SecB from Betaproteobacteria is a protein-export chaperone that keeps newly made proteins unfolded for transport across the membrane. The site considered here takes in a strand, a loop and the helix that follows it, with the C-terminal tail alongside. All structures and binding effects described here are computed predictions, and none has been measured.

The target sequence is: MSENNDKPIFSIEKLYVKDLSLEVPGAPAVFKQQGTPQIEITMNNTAKPIEGDFYEVLVRATVTAKLEDTTIFLVEASQGGVFQIRNLSGEPLEMTLGIAAPNIIFPYLRETISEAVSKAGFPPVLLQPMNFEAVYRARKEEQSAPTEGGDATKH

The starting design, an 82-residue minibinder, is: GYRVEYNPDTGIADIFVKSDEDDTKELRKLAIKIKKEVKKELKKEGYDVDDIRFYIYFLDSDGNYKIFRLDSDTDEVRLISQ

Folding the sequences together gives this model.
Amino acid sequence: MSENNDKPIFSIEKLYVKDLSLEVPGAPAVFKQQGTPQIEITMNNTAKPIEGDFYEVLVRATVTAKLEDTTIFLVEASQGGVFQIRNLSGEPLEMTLGIAAPNIIFPYLRETISEAVSKAGFPPVLLQPMNFEAVYRARKEEQSAPTEGGDATKH
Amino acid sequence: GYRVEYNPDTGIADIFVKSDEDDTKELRKLAIKIKKEVKKELKKEGYDVDDIRFYIYFLDSDGNYKIFRLDSDTDEVRLISQ
Repeated sequence: MSENNDKPIFSIEKLYVKDLSLEVPGAPAVFKQQGTPQIEITMNNTAKPIEGDFYEVLVRATVTAKLEDTTIFLVEASQGGVFQIRNLSGEPLEMTLGIAAPNIIFPYLRETISEAVSKAGFPPVLLQPMNFEAVYRARKEEQSAPTEGGDATKH
Repeated sequence: GYRVEYNPDTGIADIFVKSDEDDTKELRKLAIKIKKEVKKELKKEGYDVDDIRFYIYFLDSDGNYKIFRLDSDTDEVRLISQ
């Protein structure tokens, strides 16, 4: 067959929890406290080549629940995937690693966090949907164009 | 400065802010200020601003981002759905 093997390939090879930590420093007394905790979320997503046409993509979330300045619980999880990506380069490859793969991983991270919080004895916490495309585009714009404060930019 | 991406079909405004600030209380104050500014600008451009859902992303130099959700008609900050 003279048809080429140049078609883009994007497949999931492995999905896993790479890191998971859970702390409930005030247990058991904390379960009698009243009030609505403030939830803080910090996220990060990264990608790196492994070998050949394989890449590891990680999506990490740190979820901290505080009442006043007291930590109620702290969950940190790094959800990972190994992807085979073939016949893509340049920006299409970057978008696959920065948008498509994180979108595949994110529901697993959401569940990992929710399960950890439930195991800690608290109502589950569900991460809202993430707009990885918008995050990717914002990072690309930072690299190529400066922005001045106060201006609203449409697009 | 900050960048705004508003989709009038969904009513979602995504706002991106460079910041290395770690203090969530300071970021909350900034998010509220930015929402009010963007809401005013969108209204001046003729958009209906009453039901906009605002997502503010604070991007730091290490590649981390903190996410704040604000509704149009309240200054309450919601980071996640319960």

On the target, the strand includes Gln38 to Asn45, the loop Val125 to Asn131, and the helix Phe132 to Glu142. Every substitution is made in the binder, on the current lead, meaning the best design so far, and is judged against that lead.

What happens with Tyr65Met, in the binder's fourth strand? The substitution is computed to be neutral. Methionine keeps the backbone hydrogen bond to target Met43 and the packing against Met43, Met130 and Val135, while giving up tyrosine's contacts with Asn44, Asn45 and Arg139. The backbone pairing and hydrophobic contact therefore seem to matter most here.

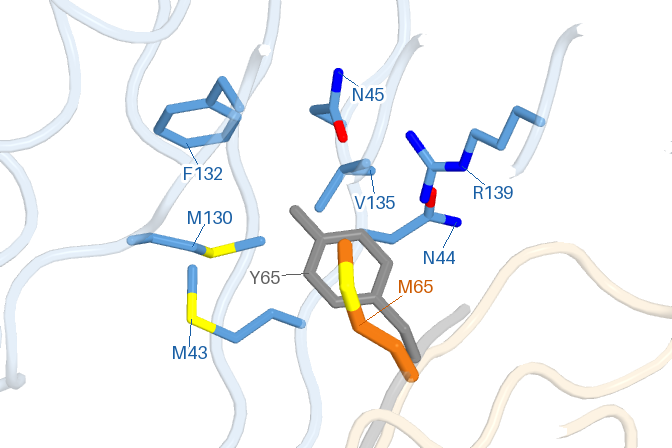
Tyr65Met near target Met43, Met130 and Val135, with the old side chain gray, the new one orange and target residues blue. These views use one predicted model apiece and draw its polar contacts as dashes; a bond that most other predictions lack is treated as absent in the text.

How does Val4Thr, in the first strand, fare? Predicted stability is essentially unchanged. Valine rests against target Ala152 and pairs its backbone with Thr153, whereas threonine holds no lasting contact, which suggests that this attachment to the tail contributes little.

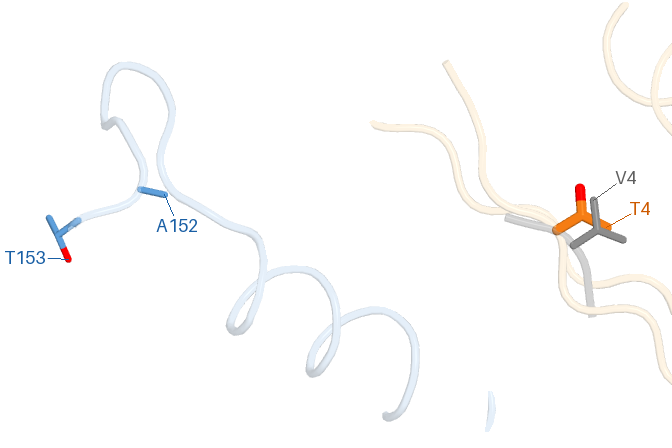
Val4Thr beside target Ala152 and Thr153.

What about Arg3Pro in the first strand with Tyr57Phe in the third? The pair is predicted neither to stabilize nor to destabilize the complex. Proline drops arginine's salt bridge to target Glu141 and its contact with Thr153, and the ring at binder position 57 shifts from target Val135 to Met130. The salt bridge looks dispensable, at least in this combination.

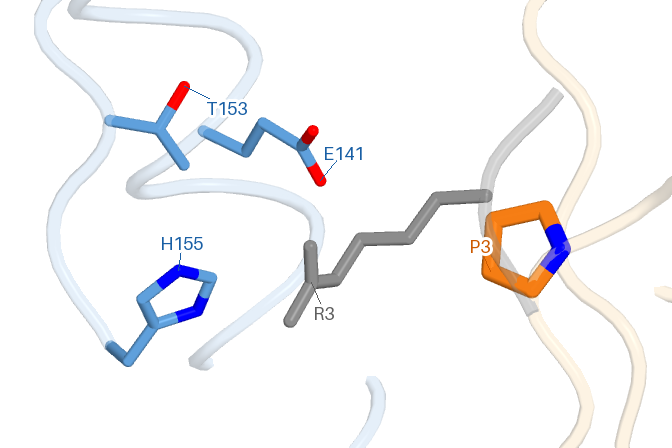
Arg3Pro with target Glu141, Thr153 and His155.

What follows from Tyr2Trp near the N-terminus, Tyr55Glu in the third strand and Asn64Glu in the fourth? Together they are computed to be neutral. Glu64 trades asparagine's hydrogen bond to target Asn44 for packing against Thr42 and Asn44 and a salt bridge with Arg60. Elsewhere, binder position 55 stops grazing target Gln128, and binder Phe16 loses target Val135, so gains and losses may cancel.

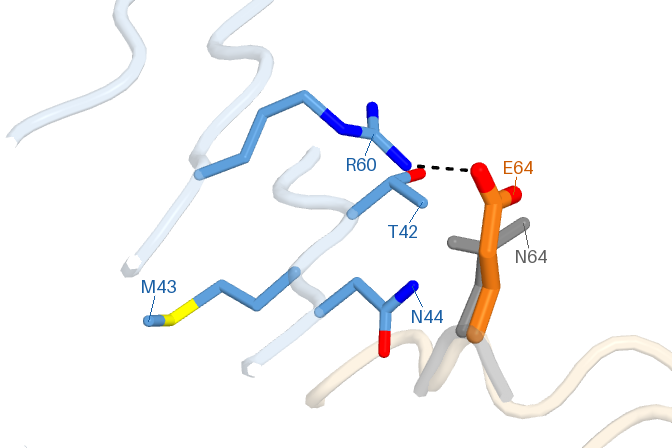
Asn64Glu among target Thr42, Asn44 and Arg60.

How does the complex respond to Tyr57Lys and Leu59Lys in the third strand, plus Ile67Val in the fourth? This design is predicted to destabilize it severely, and cannot be placed reliably on SecB. In the current lead, Tyr57 lies against target Val135, Leu59 skims Ala138, and Ile67 meets Met43 and Met130. Adding two charges beside this nonpolar patch while shortening Ile67 plausibly spoils the fit, though no single substitution can be blamed.

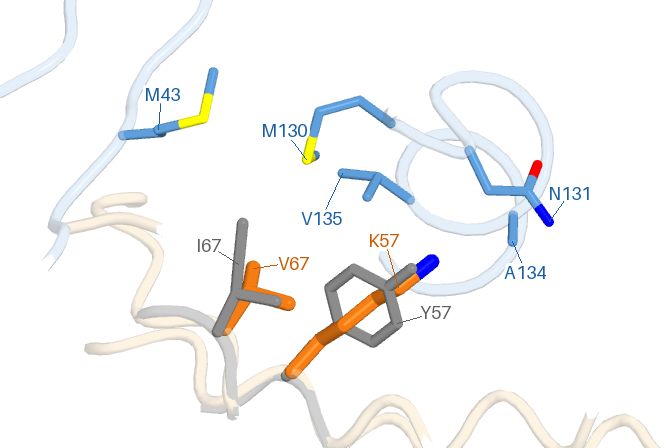
Ile67Val and Tyr57Lys, laid onto the earlier design's pose, near target Met43, Met130 and Val135.

And Phe16Lys in the second strand, with Leu79Phe in the C-terminal loop? The pair is computed to be unfavorable, with no dependable bound arrangement. Phe16 normally covers target Ala134, Val135 and Ala138, and Leu79 touches Ile39. Lysine seems a poor match for that nonpolar helix face, but the bulkier residue at position 79 could also contribute.

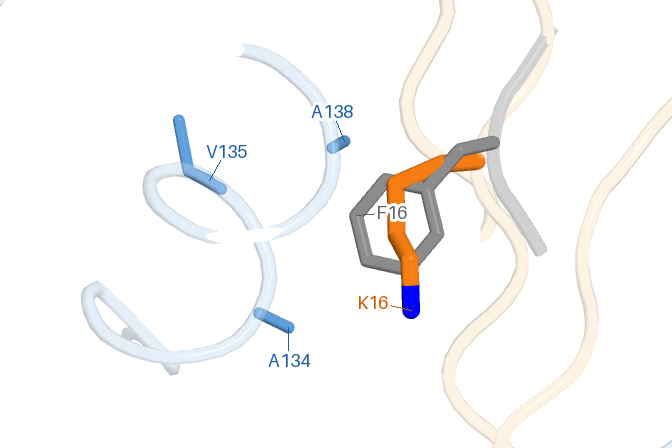
Phe16Lys facing target Ala134, Val135 and Ala138.

What do Glu41Met and Glu45Arg, both in the binder's helix, do? They leave predicted stability about where it is. Met41 picks up a contact with target Gly150, while Arg45 loses glutamate's salt bridge to Lys154 and only brushes Asp151. Again, rearranging contacts with the tail appears to count for little.

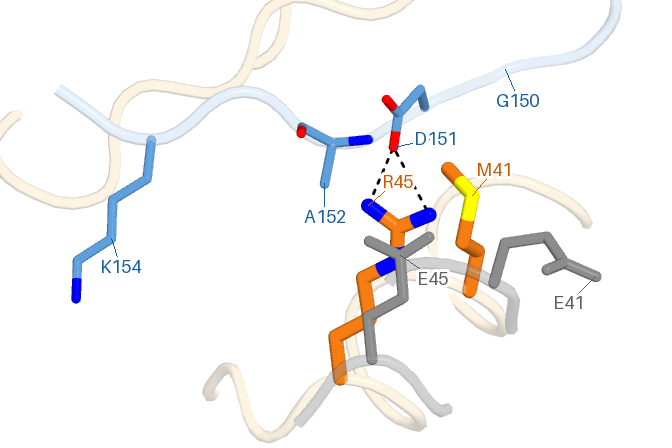
Glu45Arg and Glu41Met near target Gly150, Asp151 and Lys154.

Where does Tyr2Ile, in the N-terminal loop, take the design? Its computed effect is neutral. Either side chain only grazes target Gly150 and Asp151, so the ring probably has little to offer at this edge of the interface.

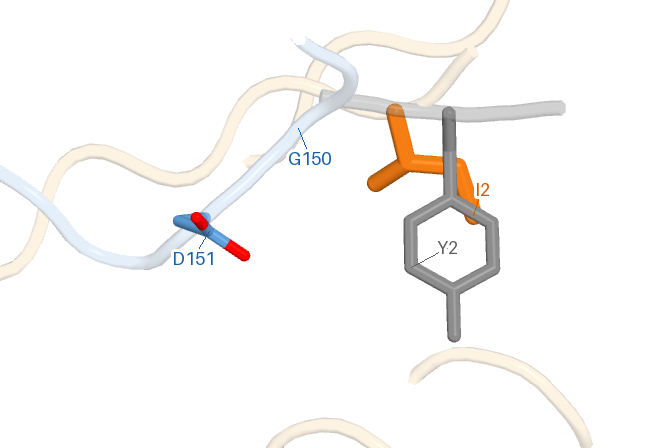
Tyr2Ile beside target Gly150 and Asp151.

What if Tyr2Asn in that loop comes with Glu41Gln in the helix and Asn64Leu in the fourth strand? The combination is predicted to destabilize the complex, and its placement is uncertain. Of the three original residues, only Asn64 holds a steady contact, a hydrogen bond to target Asn44. Leucine's side chain cannot make that bond, a possible cause that this design does not isolate.

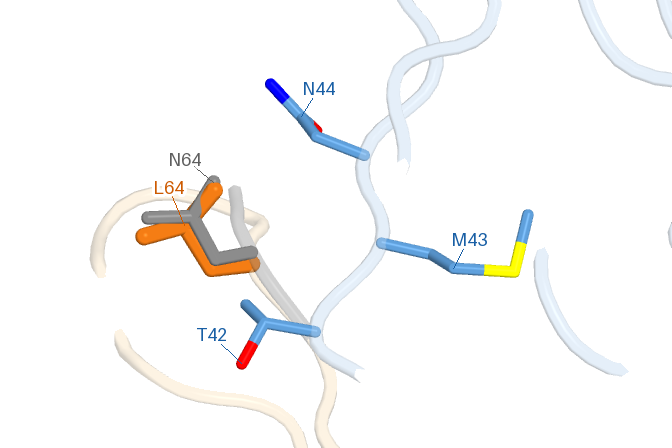
Asn64Leu with target Thr42, Met43 and Asn44.

How do Tyr65Phe in the fourth strand and Leu79Pro and Ile80Leu in the C-terminal loop play out? The computed result is a tie. Phenylalanine, like methionine before it, preserves the backbone bond to target Met43 and the hydrophobic packing. Pro79 only skims target Ile39, while position 80 leaves Ile39, Val125 and Leu127 for Ile41 and a backbone hydrogen bond to Gln128. This binder loop apparently can settle in more than one way.

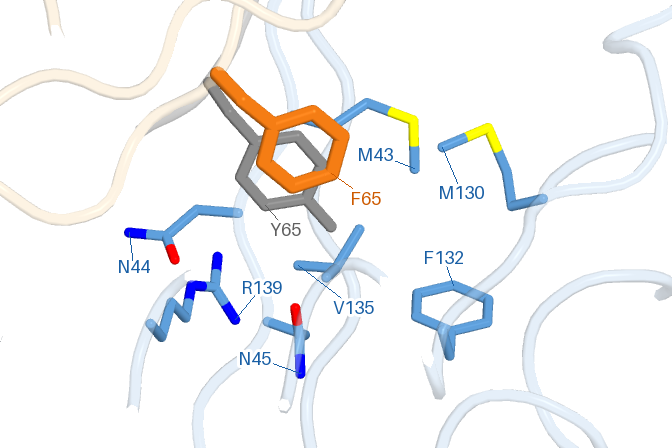
Tyr65Phe among target Met43, Met130 and Val135.

What comes of Arg3Leu in the first strand with Lys66Arg in the fourth? No appreciable change in stability is predicted. Leu3 gives up the salt bridge to target Glu141 and lies against Ala138, Ala152 and Thr153. Arg66 stays on target Thr42 and adds a salt bridge to Glu40, but binder Thr24 loses its hydrogen bond to that glutamate, perhaps making an even exchange.

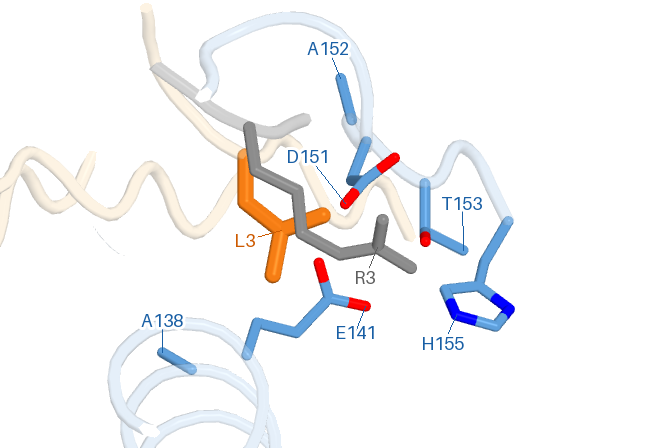
Arg3Leu near target Ala138, Glu141, Ala152 and Thr153.

What about Lys18Glu in the second strand, Leu59Val in the third and Gln82Glu at the C-terminus? These are computed to be unfavorable, and no trustworthy bound structure emerges. Lys18 in the current lead rests against target Glu142, so a glutamate there might be repelled. Leu59 and Gln82 only brush target Ala138 and Pro124, respectively, but their replacements may share responsibility.

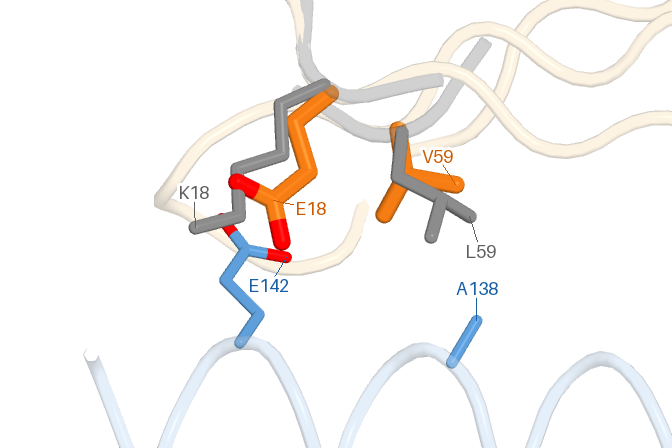
Lys18Glu and Leu59Val with target Ala138 and Glu142.

How does Asn64Asp in the fourth strand fare alongside Leu79Pro and Ile80Pro in the C-terminal loop? The trio is predicted to stabilize the complex, and replaces the starting design as the current lead. Asp64 keeps the hydrogen bond to target Asn44 and adds packing against Thr42, a salt bridge with Arg60 and a backbone hydrogen bond to Arg139. It thus combines interactions that asparagine and glutamate make separately. Pro79 and Pro80 sit against target Ile39 and Ile41 and may stiffen the binder's loop, so the credit belongs to the set.

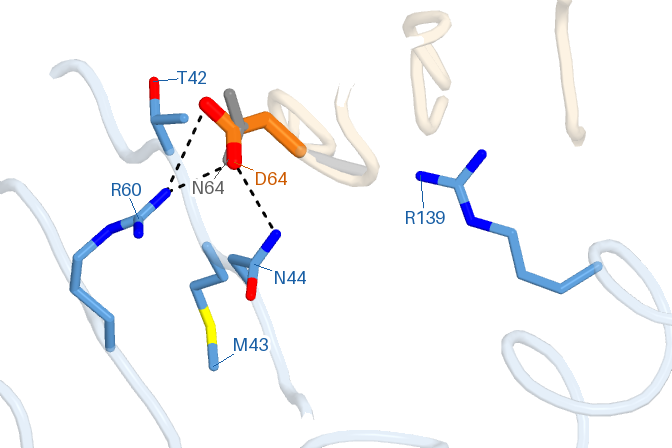
Asn64Asp among target Thr42, Asn44, Arg60 and Arg139.

What does Thr24Asn, in the binder's helix, do? It is computed to be neutral and is not kept. Both small polar side chains touch target Glu40 and hydrogen-bond to it, so they appear interchangeable.

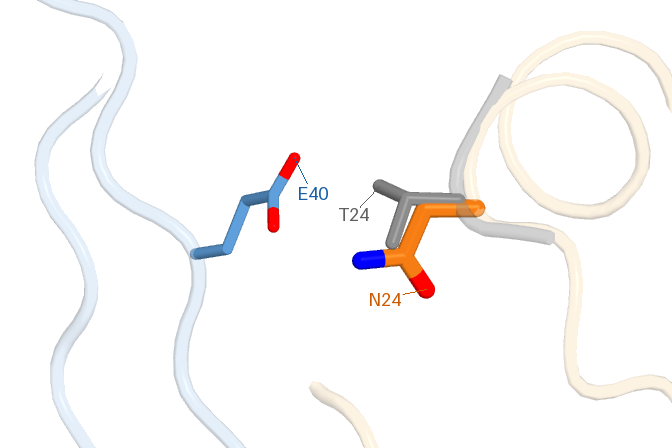
Thr24Asn beside target Glu40.

And Arg3Tyr in the first strand with Glu41Trp in the helix? This pair is computed to be favorable, and both are carried forward. Tyr3 replaces the salt bridge to target Glu141 with packing against Ala138 and Glu141, where a flat ring may suit the helix surface. Trp41, like the glutamate, has no persistent target contact, and binder Leu59, Asp60 and Asp64 all lose contact with target Arg139. The contacts explain this gain only partly.

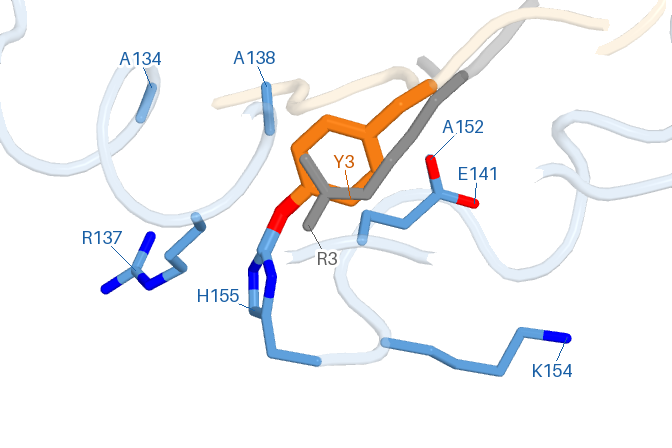
Arg3Tyr near target Arg137, Ala138 and Glu141.

What is the effect of Ser81Val, in the C-terminal loop? Valine is predicted to stabilize the complex and joins the current lead. Where serine only grazes the target, valine nestles against Val125 and Leu126 and makes a backbone hydrogen bond to Gln128. Binder Pro80 also gains a backbone pairing with Gln128. The branched, nonpolar side chain probably suits these hydrophobic neighbors and encourages an extended backbone.

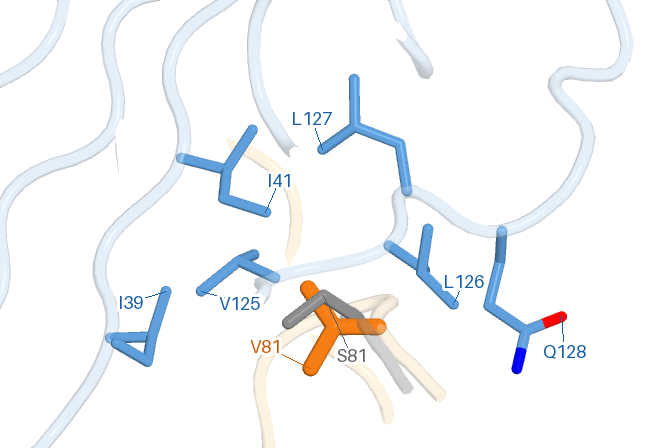
Ser81Val along target Val125, Leu126 and Gln128.

What happens when Asp14Leu in the second strand accompanies Val81Ser in that loop? The design is computed to be strongly unfavorable and is set aside. Leu14 touches target Asn131 but lacks aspartate's hydrogen bond to it. Serine surrenders valine's packing, and the backbone bonds from binder Pro80 and Gln82 to target Gln128 and Leu126 disappear. Undoing Ser81Val likely explains some of the loss, and its size suggests that Asp14Leu costs something too.

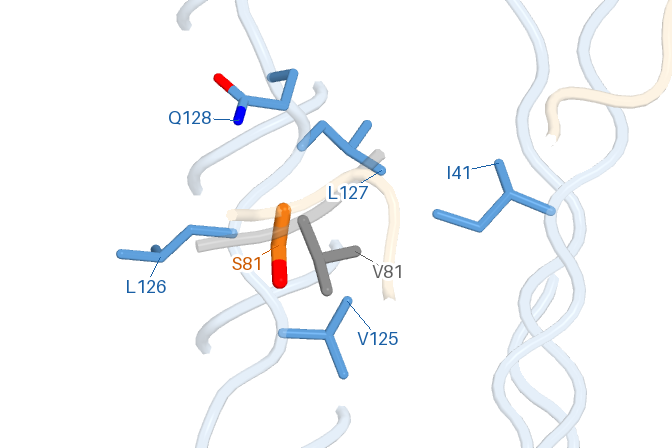
Val81Ser along target Val125, Leu126 and Gln128.

How does Leu59Met, in the third strand, turn out? It is computed to be favorable and is kept. Leucine has no steady target contact in the current lead, whereas methionine reaches Arg139, presumably because its longer, flexible chain can lie along the arginine. Binder Trp41 also gains contact with target Ala152, and binder Tyr55 a hydrogen bond to Gln128, so some of the benefit may be indirect.

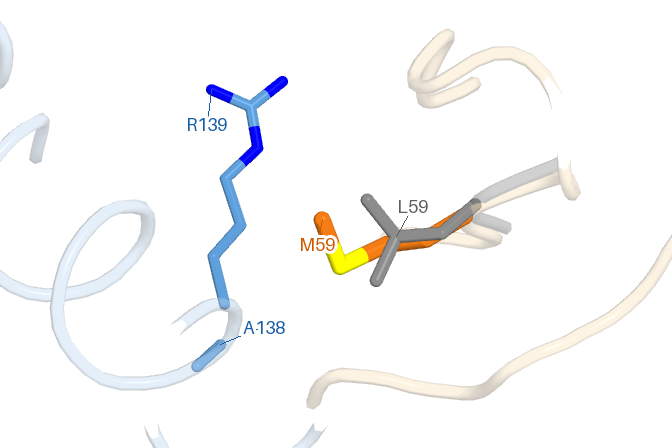
Leu59Met beside target Ala138 and Arg139.

The best design overall carries Arg3Tyr, Glu41Trp, Leu59Met, Asn64Asp, Leu79Pro, Ile80Pro and Ser81Val. Together they are predicted to stabilize the complex greatly relative to the start, and the interface is modelled with confidence.

Its sequence is: GYYVEYNPDTGIADIFVKSDEDDTKELRKLAIKIKKEVKKWLKKEGYDVDDIRFYIYFMDSDGDYKIFRLDSDTDEVRPPVQ

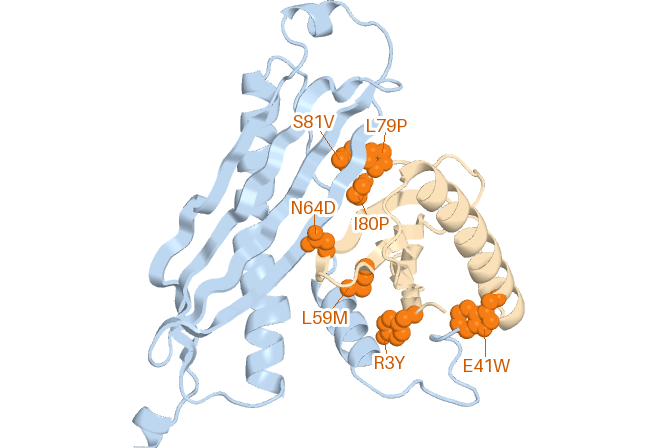
The whole final complex, with the target pale blue, the binder pale orange and side chains that differ from the start as orange spheres.

What, then, does SecB want from a binder? The predictions favor a strand that pairs its backbone with target Ile41 and Met43 and lays large hydrophobic side chains over Met43, Met130 and Val135. Binder Ile67 and Tyr65 fill that role, with methionine or phenylalanine also tolerated at 65. Beside them, aspartate at 64 reaches both target Asn44 and Arg60, although its benefit is seen only together with the prolines at 79 and 80.

Along the target's loop, the predictions favor a branched hydrophobic residue such as valine at binder position 81, backbone hydrogen bonds to target Leu126 and Gln128, and probably a polar partner for Asn131, such as binder Asp14. Against the target's helix, they favor methionine at binder position 59 and, less certainly, aromatic rings at 3 and 16.

Changing contacts with the target's tail generally makes little computed difference. The things to avoid, each inferred from combined substitutions, are lysines at binder positions 16, 57 and 59, an acid facing target Glu142, and leucine in place of the hydrogen-bonding side chains at binder positions 14 and 64.